# Fitting a minibinder to a charged face of a GmrSD domain protein

How does a small helical protein hold on to a surface crowded with arginines, lysines and acidic side chains? Water already solvates these groups well, so a binder has to repay their desolvation with well-placed charges, hydrogen bonds and packing. That was the problem posed to an 82-residue minibinder by this site on a GmrSD restriction endonuclease C-terminal domain-containing protein from Actinomycetes.

Target sequence: MFTYRRTLASSALAVVVLVTSACSPGADAPESGGGAGKPAARGTALAAVDTLAVKGRAPKTGYEREKFGRAWADVDGNGCGTRDDILKRDLTGVRFTDGHCKVASGTLTVDPYTGTTVPYARGRSKVDIDHVVALSDAWQKGAQKWDAETRRRFANDPLNLLAVDASTNRRKSDGDAATWLPPNKAYRCTYVARQVAVKKKYGVWVTGGERDAMKRVLGGCPQQKLP

Starting binder: QLEDESDSDYRQRREARQQRERRQRRAQRLQAELPPEQAAQFRQLLAEVAGVPPGGNPFNPDNDFYPDDDDIDAILARTLAQ

Modelled complex:
Amino acid sequence: MFTYRRTLASSALAVVVLVTSACSPGADAPESGGGAGKPAARGTALAAVDTLAVKGRAPKTGYEREKFGRAWADVDGNGCGTRDDILKRDLTGVRFTDGHCKVASGTLTVDPYTGTTVPYARGRSKVDIDHVVALSDAWQKGAQKWDAETRRRFANDPLNLLAVDASTNRRKSDGDAATWLPPNKAYRCTYVARQVAVKKKYGVWVTGGERDAMKRVLGGCPQQKLP
Amino acid sequence: QLEDESDSDYRQRREARQQRERRQRRAQRLQAELPPEQAAQFRQLLAEVAGVPPGGNPFNPDNDFYPDDDDIDAILARTLAQ
């Protein structure tokens, strides 16, 4: 076990010199016309980020999980609770305890957050159903002004719900894109696009830092579409 | 009833609280009837399903999710099967 003092301070001394290396802009300037250059392509998640309102967080005061309605309500009238609808959608090899609603077991063949295979069994679950845009995050970004029906729809909307590895989800907690991204880097574009789609659908705003993080991720996948 | 809450919203929130409390009481009764080792396993599995750390409250009102009755049944069956 070694406790190293990092020598990060020494790197600061080089920064000033690099600023004076202002390149001769003329040789390859034509592409620098990017100031008037291409906006994000229409119909992409990157373009959609610009449609979101940018505001600071509202207070968390008054947040209660119960303001988003009953956990796993049957919001689409199909006779099945939301949790089981998402498990049925996202797992493979699904077996039911009875009928066609209550999932007893299955496999998350490719967990979006880790890229690994995660087994599911009722009563000993390593799979959580995640609100991709967390309820407490939405509360601080507009949801506190919604009526109760809208909050209930948000909490049970399949667009905002995803079966994922439980331990990884618990590390995400209520983080936004600026504070947490999936360890599975291959999923990050889809993850952020899904957050943008949810926020656009419900009018949930973003903070400046959150918007910048979303644009950083989606800038690496400029063709990514909203789900 | 909260100041900015309609009668319909209040009823919905009250029903959610009543359901959570009923499930919590049910789980507590079942746990109290188990031998200590099985009670500890039952408690651990409840926490796992609820997504809370070991020793956490699976029915805390601030949790995103609570075990439903089917979860409780499955946890009990698993505990008794050893």
């Amino acid at each position: 076990m070694f406790t190293y003092r990092r020598t990060l301070a020494s790197s600061a001394l080089a920064v000033v010199v690099l600023v004076t290396s202002a390149c001769s802009p003329g040789a390859d300037a034509p592409e620098s016309g990017g100031g008037a250059g291409k906006p994000a392509a229409r119909g992409t998640a990157l373009a959609a980020v610009d449609t979101l309102a940018v505001k600071g967080r509202a207070p968390k005061t008054g947040y209660e999980r119960e303001k988003f309605g009953r956990a796993w309500a049957d919001v689409d009238g199909n006779g099945c609770g939301t949790r089981d609808d998402i498990l049925k959608r996202d797992l493979t090899g699904v077996r039911f305890t009875d009928g066609h609603c209550k999932v007893a077991s299955g496999t998350l063949t490719v967990d979006p957050y880790t890229g690994t295979t995660v087994p599911y069994a009722r009563g000993r679950s390593k799979v959580d159903i995640d609100h991709v845009v967390a309820l407490s995050d939405a509360w601080q970004k507009g949801a506190q002004k919604w009526d109760a029906e809208t909050r209930r729809r948000f909490a049970n909307d399949p667009l905002n719900l995803l079966a994922v590895d439980a331990s990884t989800n618990r590390r995400k907690s209520d983080g936004d894109a600026a504070t947490w991204l999936p360890p599975n880097k291959a999923y990050r574009c889809t993850y952020v696009a899904r957050q943008v789609a949810v926020k656009k659908k419900y009018g949930v705003w973003v903070t400046g830092g959150e918007r910048d993080a979303m644009k950083r991720v989606l800038g690496g996948c400029p063709q990514q579409k909203l789900p | 009833q909260l100041e900015d809450e309609s009668d319909s919203d209040y009823r919905q929130r009250r029903e959610a609280r009543q359901q959570r409390e009923r499930r919590q009481r049910r789980a507590q009764r079942l746990q109290a009837e188990l031998p200590p080792e099985q009670a500890a396993q039952f408690r651990q599995l409840l926490a796992e399903v609820a997504g809370v750390p070991p020793g956490g409250n699976p029915f805390n009102p601030d949790n995103d999710f609570y075990p439903d009755d089917d979860d409780i049944d499955a946890i009990l069956a698993r505990t008794l099967a050893q």

All structures and effects described here were computed, and none was confirmed by experiment. Each mutant was made from, and compared with, the best design up to that point, called the parent.

## G51S and I75H

The modelled interface deteriorated sharply with G51S and I75H. In the parent, loop residue Gly51 grazed target Arg170, and Ile75 in helix 3 rested on target Gly123. The mutant could not be placed reliably, so its contacts were unknown. Serine may have restricted the loop, or histidine may have suited the exposed target backbone less well than isoleucine.

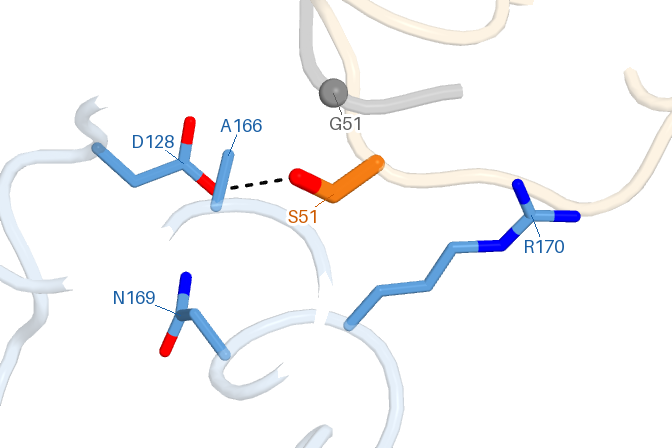
G51S, with the old residue in gray, the new side chain in orange, and target Asp128, Ala166, Asn169 and Arg170 in blue. Here and below, any dashes link polar atoms that lie close in one sampled model; some don't hold up in repeat predictions, and the text doesn't count them.

## N63R and Y66Q

N63R with Y66Q ranked higher and became the parent. Binder loop position 63 brushed target Arg65 before and after, while Gln66 kept tyrosine's faint contacts with target Arg65 and Glu66 but not Ala71. The new contacts appeared in helix 1, where Asp9 hydrogen-bonded to the backbone of target Ala148 and Ala16 settled against target Glu66 and Gly69. The pair may therefore have helped indirectly, by adjusting how the binder sat.

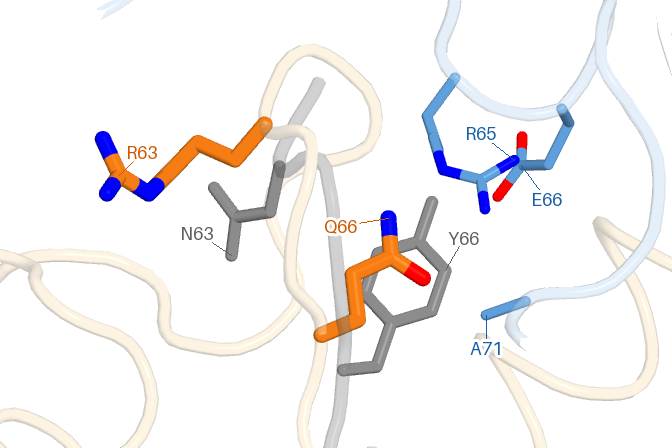
Y66Q and N63R beside target Arg65, Glu66 and Ala71.

## D9N, R13E and A74H

Combining D9N, R13E and A74H gave a predicted loss. Asn9 preserved the contacts with target Ala148, and His74 in helix 3 lay against target Arg122 as alanine had. Glu13 in helix 1 formed salt bridges with target Lys67 and Arg151 but gave up arginine's packing against target Glu66. Binder Arg78 also stopped packing against target Gly123. Exposed salt bridges often yield little net energy, which may be why the new ones did not compensate.

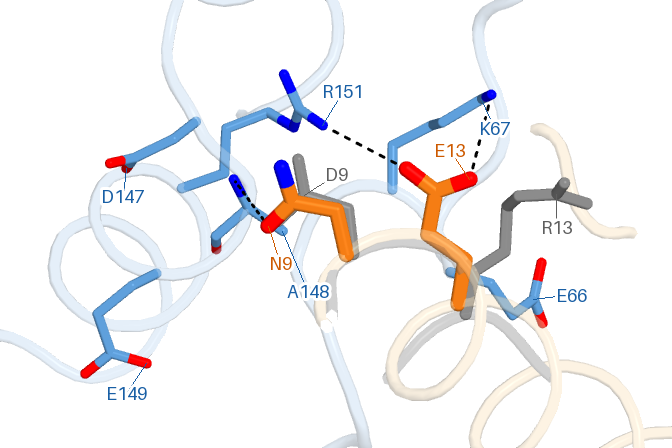
R13E and D9N with target Glu66, Lys67, Ala148 and Arg151.

## Q12L and D64P

Predicted binding was much weaker with Q12L and D64P. Gln12 in helix 1 had touched target Gly69, Ala148 and Arg152 and hydrogen-bonded to the Ala148 backbone, whereas leucine only skimmed Ala148. Asp64 in the binder loop had made a salt bridge and a backbone hydrogen bond to target Arg65, plus a hydrogen bond to target His131. Proline, which has neither a charge nor a backbone NH, kept none of these. Backbone bonds from binder Val49 and Pro61 also disappeared, although binder Glu48 gained a salt bridge to target Arg124. Either mutation could have contributed.

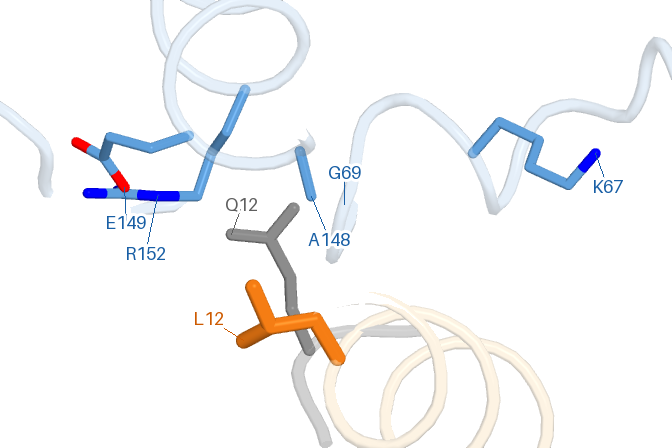
Q12L near target Gly69, Ala148, Glu149 and Arg152.

## A16Q, P61N and I75Q

The mutant carrying A16Q, P61N and I75Q ranked far lower and had no dependable bound arrangement. In the parent, Ala16 fitted against target Glu66, Gly69 and Arg70, loop residue Pro61 paired its backbone with that of target Arg65, and Ile75 covered target Gly123. Crowding at 16, a looser loop at 61 and added polarity at 75 were all plausible causes.

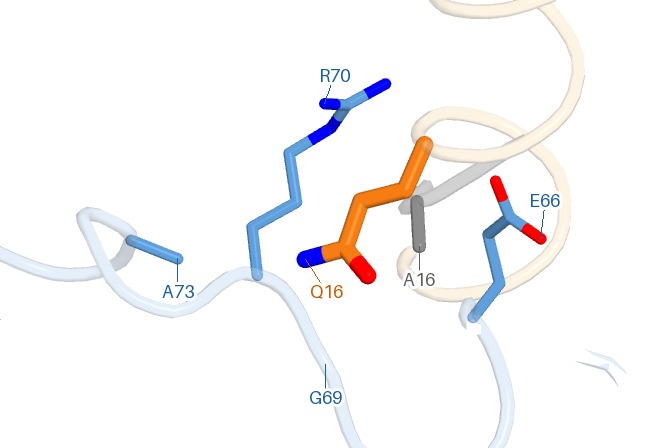
A16Q facing target Glu66, Gly69, Arg70 and Ala73.

## D64P and F65P

D64P with F65P made a poorer predicted binder. Pro64 again lost the links to target Arg65 and His131. Its loop neighbor Phe65 had leaned on target Trp72 and Arg83, while Pro65 merely brushed target Asp128. D64P had now appeared in both this loss and the Q12L pairing, suggesting that the aspartate mattered, though it was never changed alone.

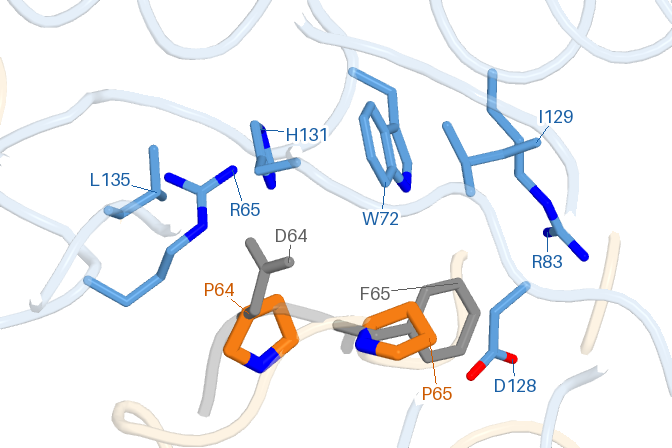
D64P and F65P among target Arg65, Trp72, Arg83, Asp128 and His131.

## Q12L, Q41L and P67F

The modelled interface improved with Q12L, Q41L and P67F, and all three were carried forward. Leu12 traded glutamine's hydrogen bond and wider reach for packing against target Ala148 and Glu149. Position 41 in helix 2 stayed clear of the target, and Phe67 in the loop just reached target Arg83, where proline had made no lasting contact.

Helix 1 gained packing from Asp9, Glu15 and Arg17 onto target Asp147, Arg70 and Glu66, respectively. Meanwhile, binder Asp64 lost its backbone bond to target Arg65, and binder Phe65 stopped packing against target Trp72 and Arg83. No single mutation could be credited, but leucine was evidently acceptable at 12, which cast further suspicion on D64P.

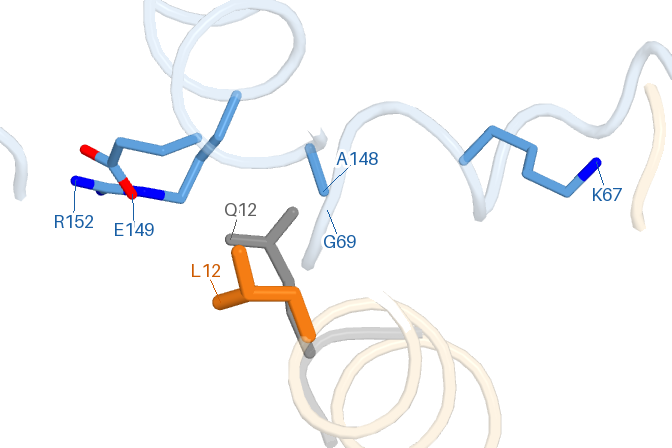
Q12L alongside target Gly69, Ala148, Glu149 and Arg152.

## D62E and R63Y

A large predicted loss followed D62E and R63Y, with no trustworthy placement of the binder. In the parent's loop, Asp62 only grazed target Tyr63, Glu64 and Arg65, and Arg63 only grazed target Arg65. Such light contacts did not explain the result, although an effect on loop shape was possible.

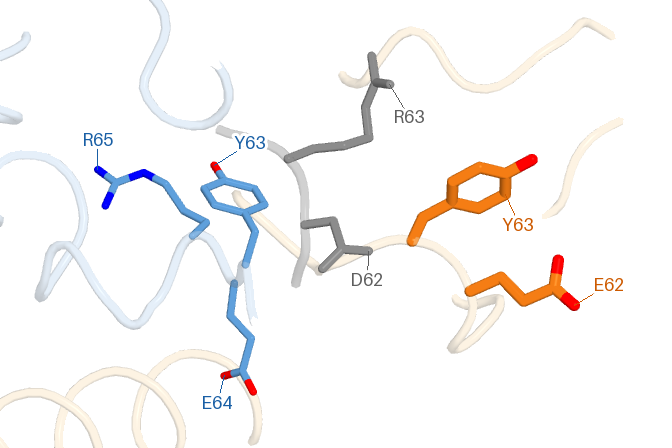
D62E and R63Y laid onto the parent's pose, near target Tyr63, Glu64 and Arg65.

## R17Q and F65L

R17Q and F65L left predicted binding essentially unchanged and were not kept. Gln17 in helix 1 lay against target Glu66 just as arginine had. Leu65, like phenylalanine in this parent, touched target Ala71 and hydrogen-bonded through its own backbone to target Trp72. Neither the charge at 17 nor the aromatic ring at 65 appeared necessary.

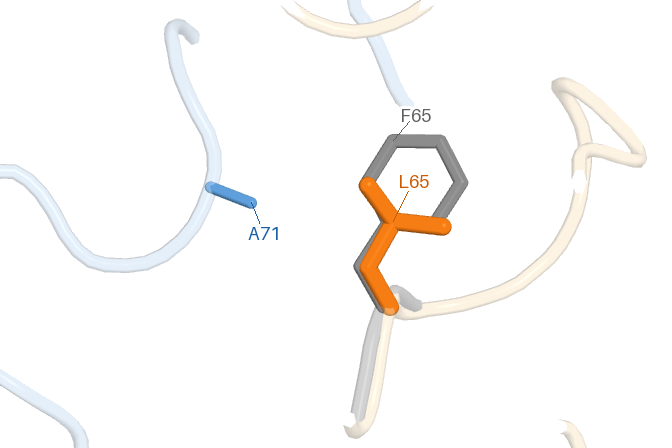
F65L next to target Ala71.

## Q19S and L45V

With Q19S and L45V the design ranked about level, so the parent stayed. Ser19 in helix 1 still touched target Arg70 but lacked glutamine's hydrogen bond to the backbone of target Ala71, presumably because it was too short. Val45 in helix 2 skimmed target Gly123, where leucine had made no persistent contact. Binder Glu15 and Asp71 lost some packing, with little apparent net cost.

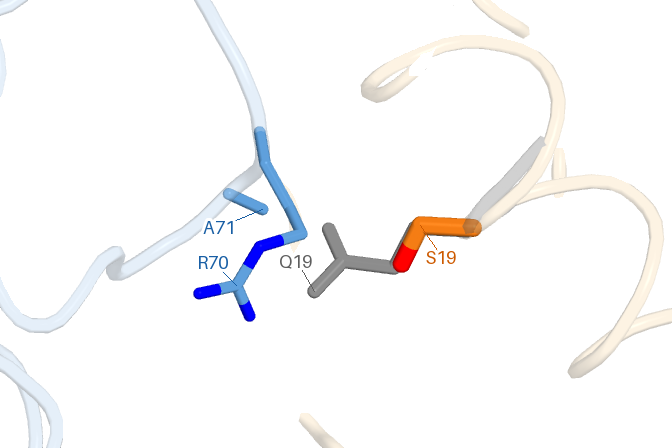
Q19S beside target Arg70 and Ala71.

## D62I and D64S

D62I plus D64S produced a far poorer predicted binder, whose position on the target was too uncertain to interpret. The mutations removed the lightly engaged Asp62 and the Asp64 carboxylate that linked target Arg65 and His131. Serine cannot form a salt bridge but, unlike proline, retains a backbone NH. This hinted that the acidic side chain itself was valuable, although D62I could also have been responsible.

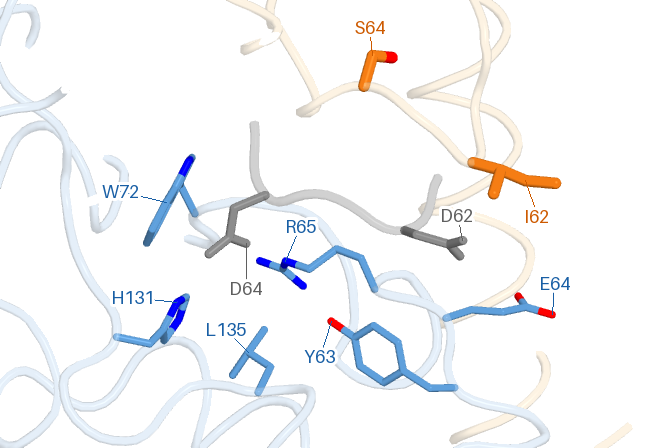
D64S and D62I laid onto the parent's pose, with target Tyr63, Arg65, Trp72 and His131.

## V49E and I75Y

Predicted binding weakened with V49E and I75Y. Glu49 in helix 2 kept valine's contact with target Arg124 and its backbone bond to target Arg170. It added a hydrogen bond to the backbone of target Ser125 but left target Gly123. Tyr75 still covered that glycine, while binder Asp71 no longer packed there. Glycine leaves the target backbone open to close approach, and aliphatic side chains may have fitted around it better.

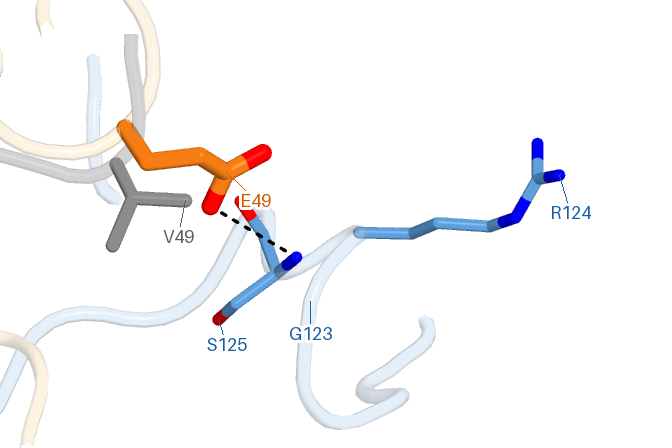
V49E against target Gly123, Arg124 and Ser125.

## D62W, D68Q and R78Q

The combination of D62W, D68Q and R78Q ranked lower. Asp68 in the binder loop had formed salt bridges with target Arg83, Lys102 and Arg122, whereas Gln68 simply rested on target Trp72. Gln78 in helix 3 replaced a like-charge encounter with target Arg124 by a hydrogen bond, and Trp62 only brushed target Tyr63. Other contacts shifted in the binder's loop and helix 1. Losing the salt bridges probably outweighed any relief of repulsion near target Asp84 and Arg124, though position 62 remained a suspect too.

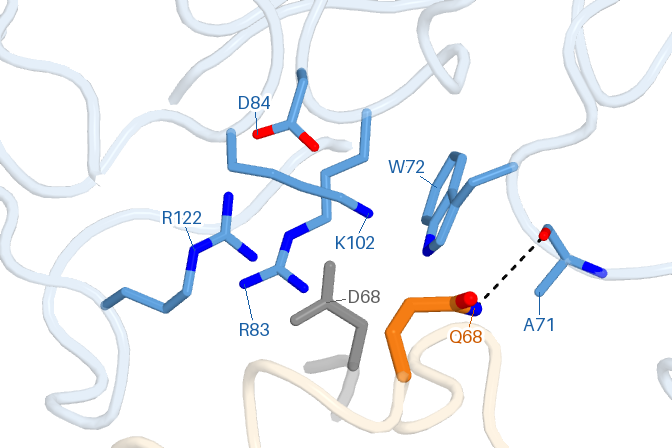
D68Q amid target Trp72, Arg83, Asp84, Lys102 and Arg122.

## A16W and Q19W

The modelled interface deteriorated with A16W and Q19W. Trp16 kept alanine's partners and also reached target Arg65, while Trp19 stayed on target Arg70 but lost the hydrogen bond to target Ala71. Along the same helix, Asp9 exchanged its packing against target Asp147 and Ala148 for a salt bridge to target Arg151, Leu12 met target Gly69, and Glu15 left target Arg70. The bulky rings seemed to have nudged helix 1 out of its preferred position.

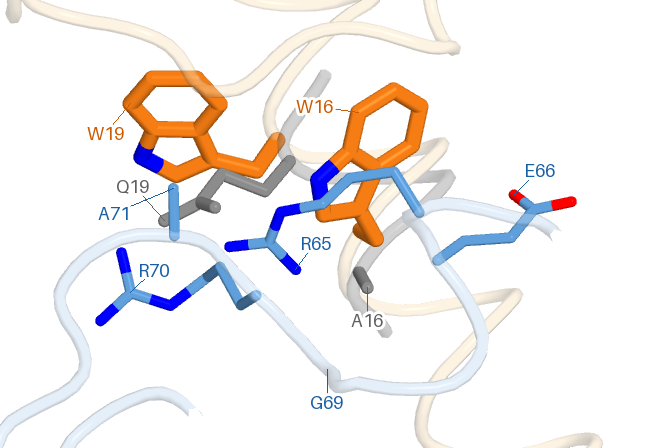
A16W and Q19W along target Arg65, Glu66, Gly69, Arg70 and Ala71.

## V49Q and Q66F

V49Q with Q66F brought neither a clear predicted gain nor a loss, and the parent was retained. Gln49 stayed against target Gly123, kept its backbone bond to target Arg170, and hydrogen-bonded to the backbones of target Arg124 and Ser125. The parent's Gln66 by now touched target Asp128 and hydrogen-bonded with target Arg83 and Ile129, whereas Phe66 lay on target Arg65 and Ala71. Elsewhere, binder Arg13 gained a salt bridge to target Glu64 as some other contacts lapsed. These changes may have cancelled out.

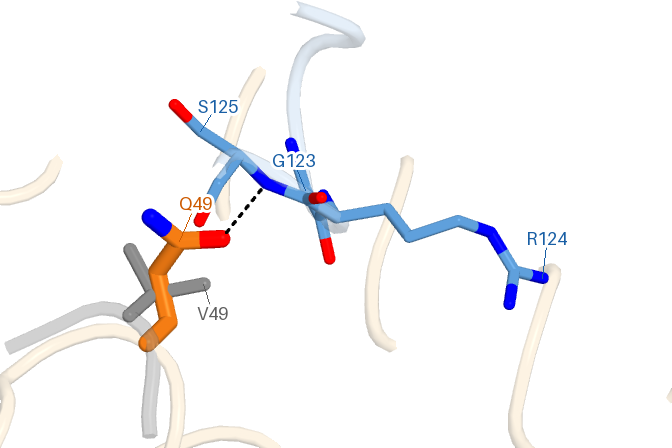
V49Q near target Gly123, Arg124 and Ser125.

## R26H and F65P

R26H and F65P gave a better predicted binder, and both were kept. Position 26 in helix 1 made no lasting target contact with either side chain. Pro65 retained phenylalanine's contact with target Ala71 and its backbone bond to target Trp72, while binder Asp9, Arg17 and Pro61 each shed an interaction. The contacts did not account for the gain. Proline may have stiffened the loop usefully, a benefit that the accompanying D64P could have masked earlier, but R26H could not be excluded.

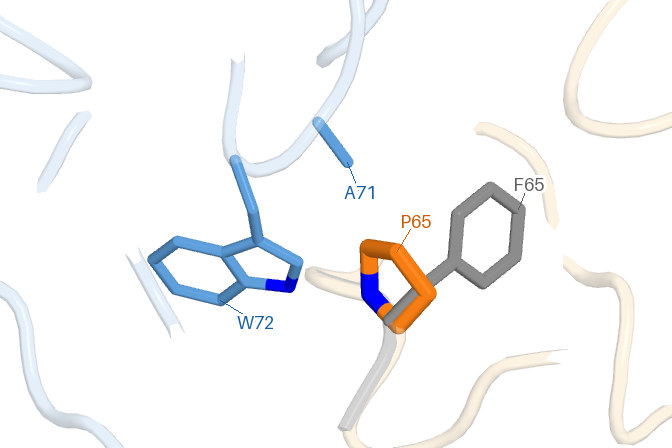
F65P beside target Ala71 and Trp72.

## The resulting design

This last mutant was the best overall, carrying Q12L, R26H, Q41L, N63R, F65P, Y66Q and P67F. It ranked far higher than the starting binder, and its interface was predicted with confidence.

Final binder: QLEDESDSDYRLRREARQQRERRQRHAQRLQAELPPEQAALFRQLLAEVAGVPPGGNPFNPDRDPQFDDDDIDAILARTLAQ

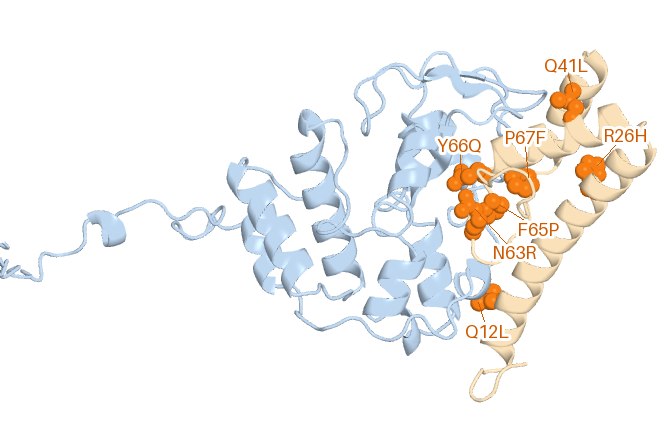
The whole final complex, with the target pale blue, the binder pale orange, and side chains that differ from the start as orange spheres.

## What the target asked of a binder

The predictions favored carboxylates facing the target's basic groups. Binder Asp64 engaged target Arg65 and His131, while binder Asp68, Asp70 and Asp71 shared the cluster of target Arg83, Lys102 and Arg122. Between them, binder position 65 bonded through its backbone and accepted phenylalanine, leucine or proline, with proline in the best design.

On helix 1, the favored arrangement had a small Ala16 against target Glu66 and Gly69, binder Arg13 and Arg20 at that same glutamate, and binder Asp9 and Leu12 at target Ala148. Around target Gly123, the predictions favored isoleucine at binder position 75 and an uncharged residue at 49.

Because mutations always came in groups, the warnings are inferences. The predictions argued against replacing binder Asp62, Asp64 or Asp68, enlarging Ala16, or putting polar or aromatic side chains at 75, and gave no support to trading existing packing for extra salt bridges.